Q: The target is leucine--tRNA ligase from Gammaproteobacteria, possibly a single domain of it.

Target sequence: MKGQKRFLGRVWNLVYSYAQNPATTALDVNALDKDQKELRRDVHKTIAKVSDDIGRRQTFNTAIAAVMELMNKLTKAPLETEQDKAVMAEALSAVVRMLYPITPHICFELWQVLGNEQTIDFAPWVQADESAMVEDEKLVVVQVNGKVRGKITVSATATEDEVKAIAKADPKRC

Starting minibinder: MTEEEFEKLYEENPEFFREVWELLKNGRIEEARKLLEKFPPEDQDEIAFYLMMAVAEENGYLP

The two are predicted to dock like this:
């Protein structure tokens, strides 16, 4: 299966690739664009799931699957701007810390490559940022007389009345 | 250790690696890794990961 080949090698390569031109500015959650927010949401959802799987359920296989899925997204993420790099730095540190119980030798090295001064043995477990996991928008299907007439994008916190108002105001572009 | 090398190693002693797999499946990571200590550190990580991926595939969690 394609995703099983040398997964640890992919983690290694992405960490070393990032480390060639690492972030020089701190992550600023108020400066993130839509794609950066979406990636960061996936990172923190993964942290939350893995923390529950390992800490409470002791189901490491589901934790590993979640980390592998996140890695697939990280390998596709852009590394152009300083905030791209800042999100990647947070994400890769989390990945390495979460893999550590299962693959401690590679993670010990990669932790240092990421620029951490202390060894991973002294690193606290990662904490999910609850505010990062809020969805900003959702897709709503508009129906007229039981037929799909279009799709609109609304705030994830939109009420039924707000959704109706947006749907009423949005002319179908077809 | 390549995946091909691991598959060959597994075929030579399937009972041993099945025992490691069972420990990983049941969340007994330290016990599983203790059995792997006879291998070089790099191979220990790769073997543990390959077997953990097999657990995830068995349960349908891999993408």
């Amino acid at each position: 299966m394609k995703g099983q080949k040398r997964f640890l090698g992919r983690v290694w390569n992405l960490v070393y690739s990032y480390a060639q031109n690492p972030a020089t500015t701190a992550l600023d959650v108020n400066a993130l664009d839509k794609d950066q927010k979406e990636l960061r949401r996936d990172v923190h959802k993964t942290i939350a799931k893995v923390s529950d799987d390992i800490g409470r359920r002791q189901t490491f296989n589901t934790a590993i699957a979640a980390v592998m899925e996140l890695m697939n997204k990280l390998t596709k993420a852009p590394l152009e701007t300083e905030q791209d790099k800042a999100v990647m730095a947070e994400a890769l540190s989390a990945v390495v810390r979460m893999l550590y119980p299962i693959t401690p030798h590679i993670c010990f090295e990669l932790w240092q490559v990421l620029g951490n001064e202390q060894t991973i043995d002294f690193a606290p477990w990662v904490q999910a940022d609850e505010s990062a996991m809020v969805e900003d928008e959702k897709l709503v299907v508009v129906q007229v007389n039981g037929k799909v007439r279009g799709k609109i994008t609304v705030s994830a916190t939109a009420t039924e009345d707000e959704v109706k108002a947006i749907a009423k105001a949005d002319p179908k572009r077809c | 250790m390549t995946e091909e090398e691991f598959e060959k190693l597994y075929e030579e002693n399937p009972e041993f690696f099945r025992e490691v797999w069972e420990l990983l499946k049941n969340g007994r990571i330290e016990e599983a890794r203790k059995l792997l200590e006879k291998f070089p550190p790099e191979d220990q990580d790769e073997i543990a990961f390959y077997l953990m991926m097999a657990v995830a595939e068995e349960n349908g969690y891999l993408p």

A: All structures and mutation effects here are computed predictions, not measurements.

Q: The first step is K25A+E46D. Binder K25, in helix 2, grazes target N61, and E46, in helix 4, grazes target R6 and L8. How does this rate as a change to binding?

A: Neutral, by prediction, so the starting design remains the parent sequence, the best so far and the basis for the next mutation. A25 has no steady contact, and D46 only brushes target L8. Binder Q44 gains a hydrogen bond to target H105 and Y61 meets target N61, while F49 loses target M68. These shifts may offset one another.

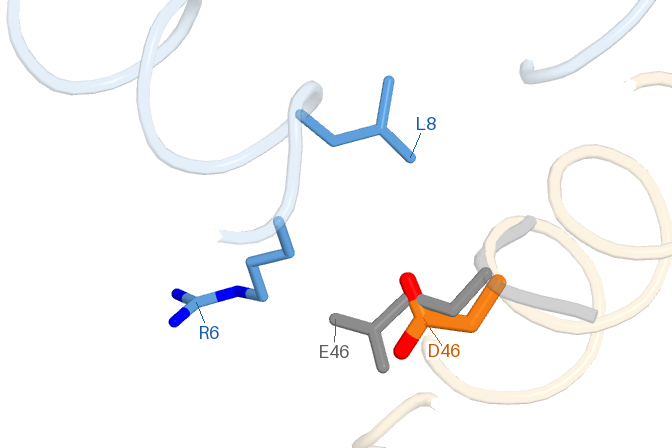
E46D near target R6 and L8, with the old side chain gray, the new one orange and target residues blue. The close-ups each come from a single predicted structure, whose polar contacts are dashed; the discussion ignores those that don't recur across predictions.

Q: Binder M52, in helix 4, rests on target F60, N61 and I64, and loop residue L62 on target A65 and M68. What's M52L+L62I likely to do to binding?

A: Enhance it, the prediction says, and both mutations enter the parent sequence. L52 keeps methionine's partners and adds target I102, while I62 keeps only target A65. Elsewhere, binder E3, Q44 and M53 pick up target M1, H105 and I64 respectively, and binder F49 loses target I64 and M68. Branched leucine may fit the hydrophobic patch more snugly, but neither mutation can be credited alone.

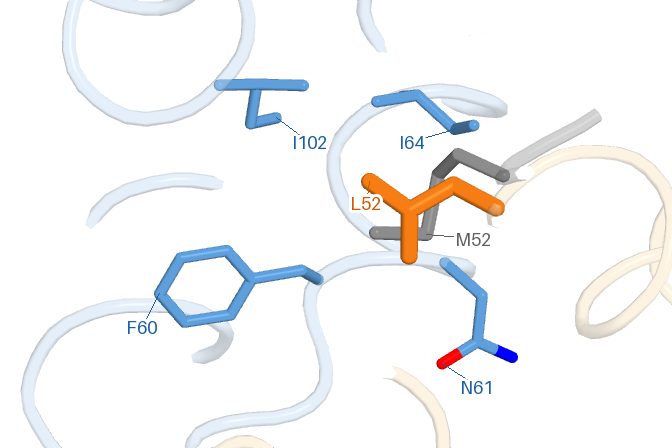
M52L beside target F60, N61, I64 and I102.

Q: Binder R33, in helix 3, hydrogen-bonds to the backbone of target I102 and leans on P104. What's the predicted effect of R33Y on binding?

A: Negative, and strongly so. The binder can no longer be placed reliably on the target. A rigid ring probably cannot reproduce the way arginine's long, flexible chain delivers a hydrogen bond to the backbone.

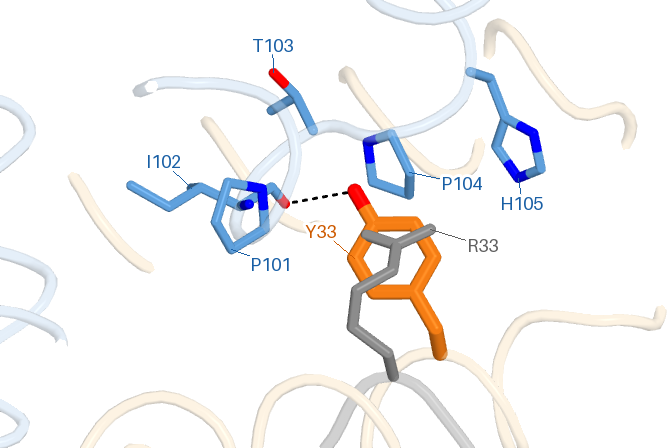
R33Y with the target stretch from P101 to H105.

Q: Binder E57, in helix 4, lies against target M1. Rate E57D as a change to binding.

A: Harmful, in the modelled complex. D57 has no steady partner. Binder L52 and M53 lose target I64, though F49 regains it, and binder I62 loses target A65. Aspartate keeps the charge, so its shorter reach or weaker tendency to form helices may be responsible.

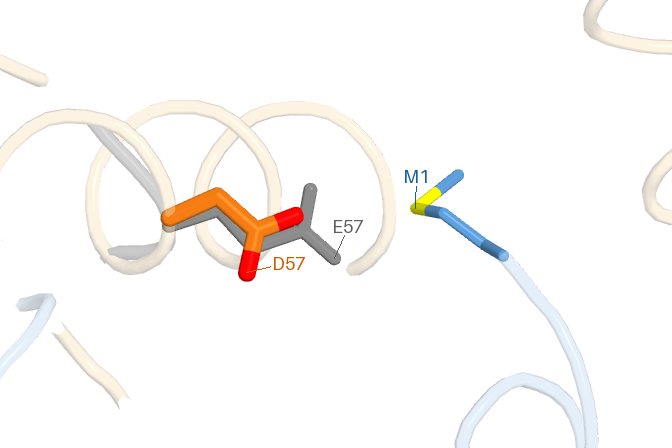
E57D near target M1.

Q: What's R33N likely to do to binding? It replaces the binder arginine that meets target P104 and the backbone of I102.

A: It is expected to diminish it sharply, and no trustworthy arrangement of the complex emerges. Asparagine can donate hydrogen bonds, but it is presumably too short to span this gap. Like tyrosine, it also lacks the positive charge.

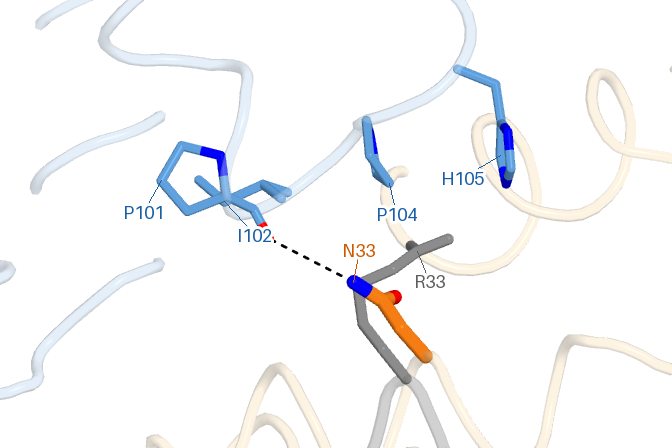
R33N with target P101, I102, P104 and H105.

Q: Binder I29, in helix 3, sits against target F60. What's the computed effect of I29A on binding?

A: Negative, by a wide margin. The binder's position becomes too uncertain to describe contacts. Alanine's lone methyl group probably leaves a gap where isoleucine covers the target's aromatic ring.

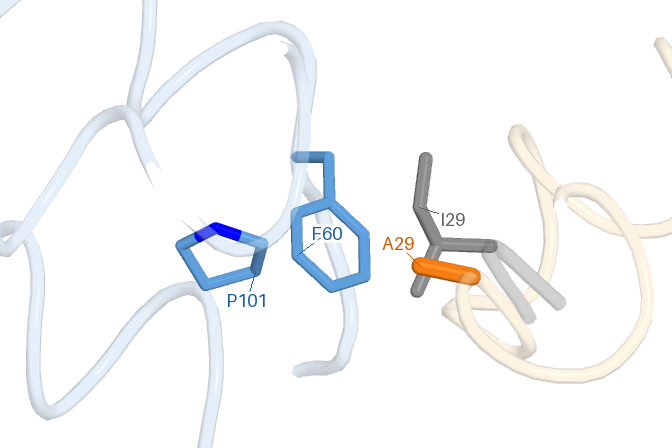
I29A beside target F60 and P101.

Q: Binder D45, in helix 4, touches target T103 and H105 and hydrogen-bonds to the backbone of H105 and I106. How does D45Q rate?

A: Very harmful to predicted binding, with no dependable placement of the binder. Those target residues lie near the start of a helix, where exposed backbone NH groups typically welcome a carboxylate. Glutamine, longer and uncharged, probably suits that site poorly.

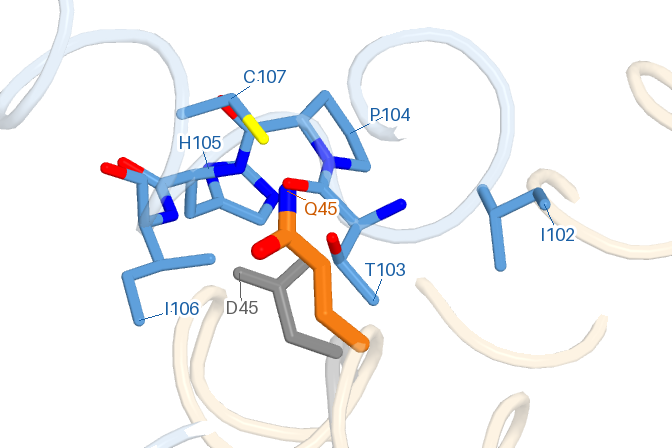
D45Q laid onto the parent sequence's pose, with target I102 through C107.

Q: And what's D45S likely to do, at the same binder aspartate that engages target T103, H105 and I106?

A: Greatly diminish binding, as modelled. Again the pose is unresolved. Serine can accept a hydrogen bond, but its short, neutral side chain seems unable to replace a carboxylate that holds neighboring backbone groups together.

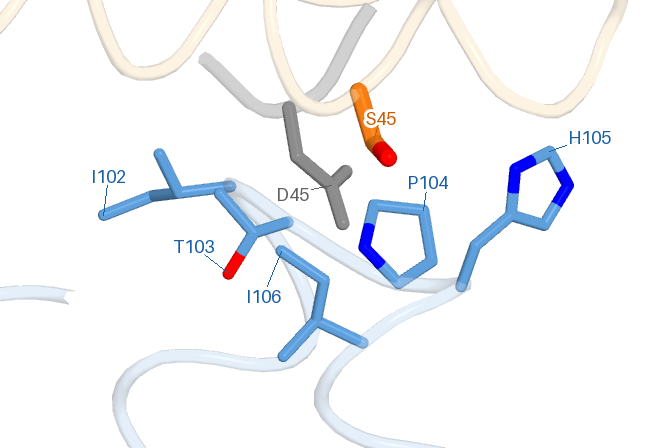
D45S with target I102 through I106.

Q: Binder F49, in helix 4, presses on target F7 and L8. How is F49Y predicted to affect binding?

A: Negatively. Y49 keeps both partners and adds target I64, but binder M53 loses that same residue and binder I62 loses target A65. The added hydroxyl may be awkward in this nonpolar patch, disturbing the packing farther along the binder.

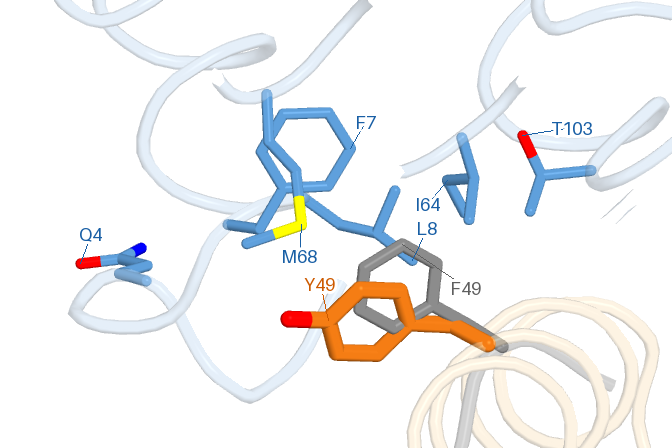
F49Y among target Q4, F7, L8, I64, M68 and T103.

Q: Back at binder I29, whose partner is target F60, rate I29W as a change to binding.

A: Harmful, according to the prediction. W29 touches target F60, P101 and I102 and hydrogen-bonds to the P101 backbone, and binder D45 and F49 add packing against target I106 and T103 respectively. However, binder L52 loses target I102 and binder E3 loses target M1. The bulky ring may displace L52, so extra contacts need not mean a better fit.

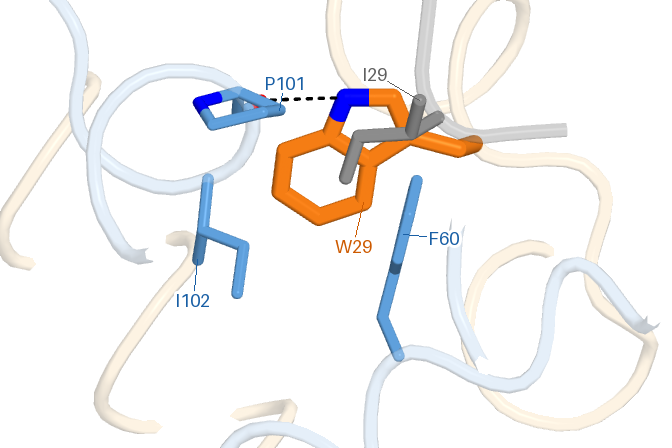
I29W beside target F60, P101 and I102.

Q: What's E57N likely to do to binding, given that the binder's glutamate touches target M1?

A: Diminish it, computationally. N57 makes no lasting contact. Binder F49 gains target I64, but binder E3, Y61 and I62 lose target M1, N61 and A65 respectively. Asparagine, like aspartate, is short and a poor helix former, which suggests a shared cause other than charge.

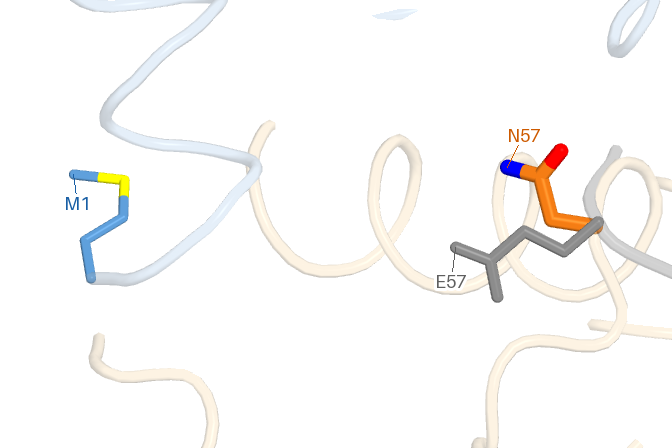
E57N near target M1.

Q: Binder Q44, in helix 4, lies against target H105 and hydrogen-bonds to it. What's the expected effect of Q44L on binding?

A: Negative, and severely. No convincing docked structure results. Leucine is similar in size, but its side chain cannot form hydrogen bonds, so the polar link to the histidine probably matters.

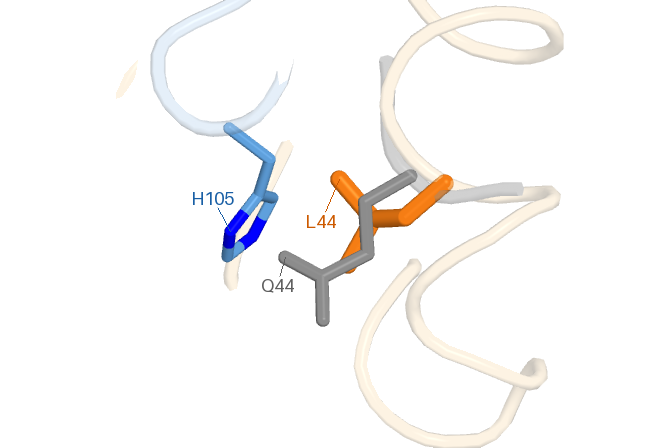
Q44L beside target H105.

Q: The next step is F49M, replacing the binder ring that rests on target F7 and L8. How does it rate?

A: Highly beneficial to predicted binding, and it joins M52L+L62I in the parent sequence. M49 keeps target F7 and L8 and adds I64 and T103. Binder I29, E46 and I62 gain target I102, L8 and M68 respectively, although binder Y61 loses target N61. Flexible, nonpolar methionine probably adapts to this surface better than either aromatic ring, letting the rest of the binder settle in.

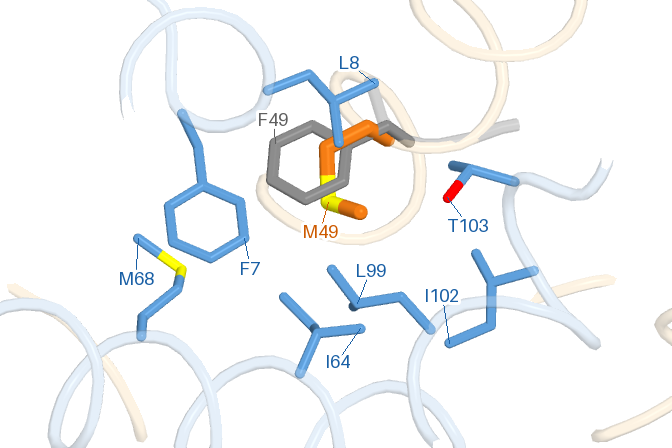
F49M among target F7, L8, I64, M68, L99, I102 and T103.

Q: In this parent sequence, binder D45 still touches target T103 and H105 and bonds to the backbone of H105 and I106. What's D45H likely to do?

A: Diminish modelled binding drastically, leaving the binder's location in doubt. Histidine is bulkier and, like glutamine and serine, has no negative charge. Together these mutations suggest that the site needs aspartate's compact carboxylate.

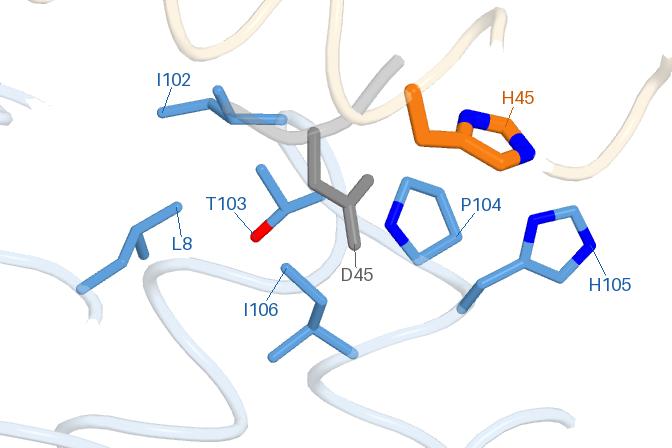
D45H with target L8 and I102 through I106.

Q: Binder A48, in helix 4, only skims target I102. What's the predicted effect of A48K on binding?

A: Neutral, so it is not carried forward. K48 hydrogen-bonds to the backbone of target I102, but binder L52 loses that residue and binder R33 comes away from target P104. The new bond seems to be paid for with existing packing.

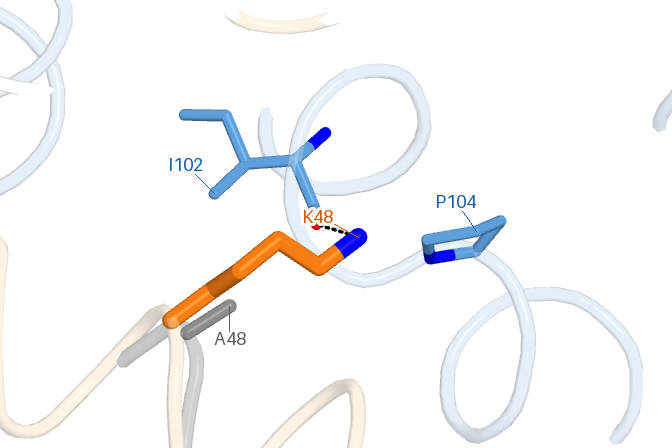
A48K near target I102 and P104.

Q: Binder I29 touches target F60 and I102, and binder L52 touches those as well as target N61 and I64. Rate I29V+L52H as a change to binding.

A: Very harmful, as computed. V29 retains only target F60, and H52 only target F60 and I64, so both let go of target I102. A smaller side chain and a more polar one probably erode the same hydrophobic cluster, though their shares of the loss cannot be separated.

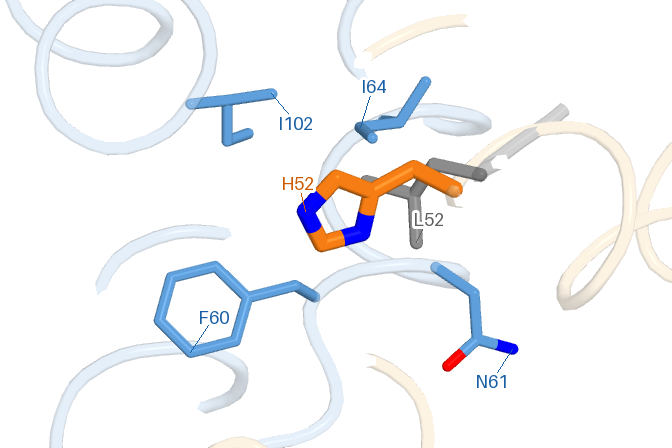
L52H beside target F60, N61, I64 and I102.

Q: Binder E57 has no steady target contact in the current parent sequence. What's E57R likely to do to binding?

A: It is predicted to enhance it, and the parent sequence takes on R57. Arginine has no steady partner either, so the contacts don't explain the gain. It suits helices better than aspartate or asparagine, and the charge reversal might help at a distance, but that is conjecture.

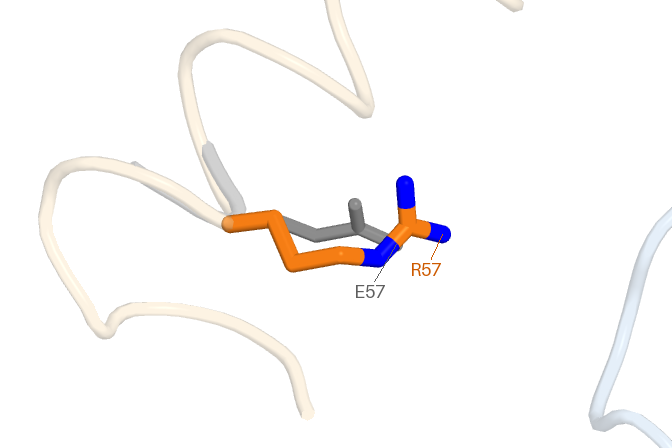
E57R, with no target residue close enough to draw.

Q: In helix 4, binder E46 now forms a salt bridge with target R6 and touches L8, while binder A56 meets target N61. What's the computed effect of E46F+A56I on binding?

A: Negative, and heavily, so the parent sequence stands. F46 trades its old partners for target Q4, while I56 keeps target N61 and adds I64. Binder E3, M49 and Y50 pick up target K2, Q4 and M1 respectively, but binder M53 loses target I64 and binder I62 loses target A65. The missing salt bridge, crowding by I56, or both could be responsible.

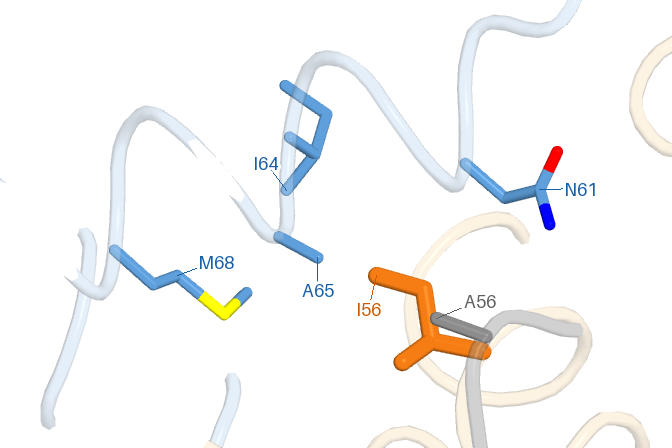
A56I among target N61, I64, A65 and M68.

Q: Which design comes out best overall?

A: The one carrying F49M+M52L+E57R+L62I. It is predicted to bind far better than the starting design, and its interface is modelled with confidence.

Final sequence: MTEEEFEKLYEENPEFFREVWELLKNGRIEEARKLLEKFPPEDQDEIAMYLLMAVARENGYIP

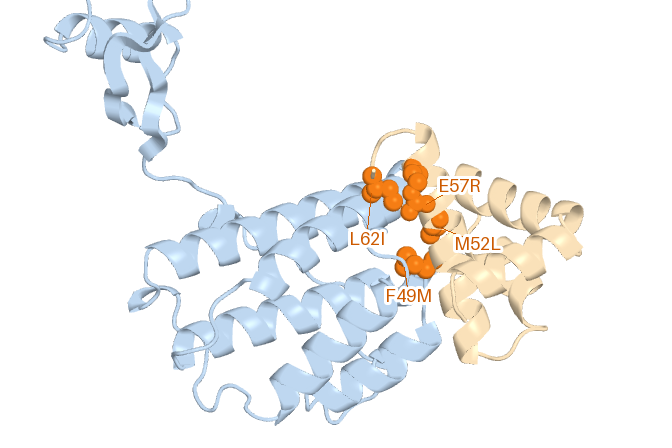
The whole final complex, with the target pale blue, the binder pale orange and side chains that differ from the start as orange spheres.

Q: What does this target want from a binder?

A: The predictions favor a precise polar grip on the target stretch from I102 to I106. Binder D45 holds the backbone of target H105 and I106, binder Q44 hydrogen-bonds to target H105, and binder R33 lies against target P104. Every replacement tried at these positions carries a large predicted cost.

They also favor medium-sized nonpolar side chains on the hydrophobic surface nearby: binder I29 and L52 around target F60 and I102, and flexible M49 against target F7, L8 and I64. Binder M53 and I62 extend that packing toward target A65 and M68, though the benefit of L52 and I62 is seen only as a pair. At the edges, they favor arginine at binder position 57 and, less certainly, keeping E46 opposite target R6, since the step containing E46D is neutral.

The predictions argue against alanine or tryptophan at binder position 29, aromatic rings at 49, and short, poor helix formers at 57, as well as the combinations I29V+L52H and E46F+A56I. A new contact appears to offer little when it displaces well-fitted neighbors.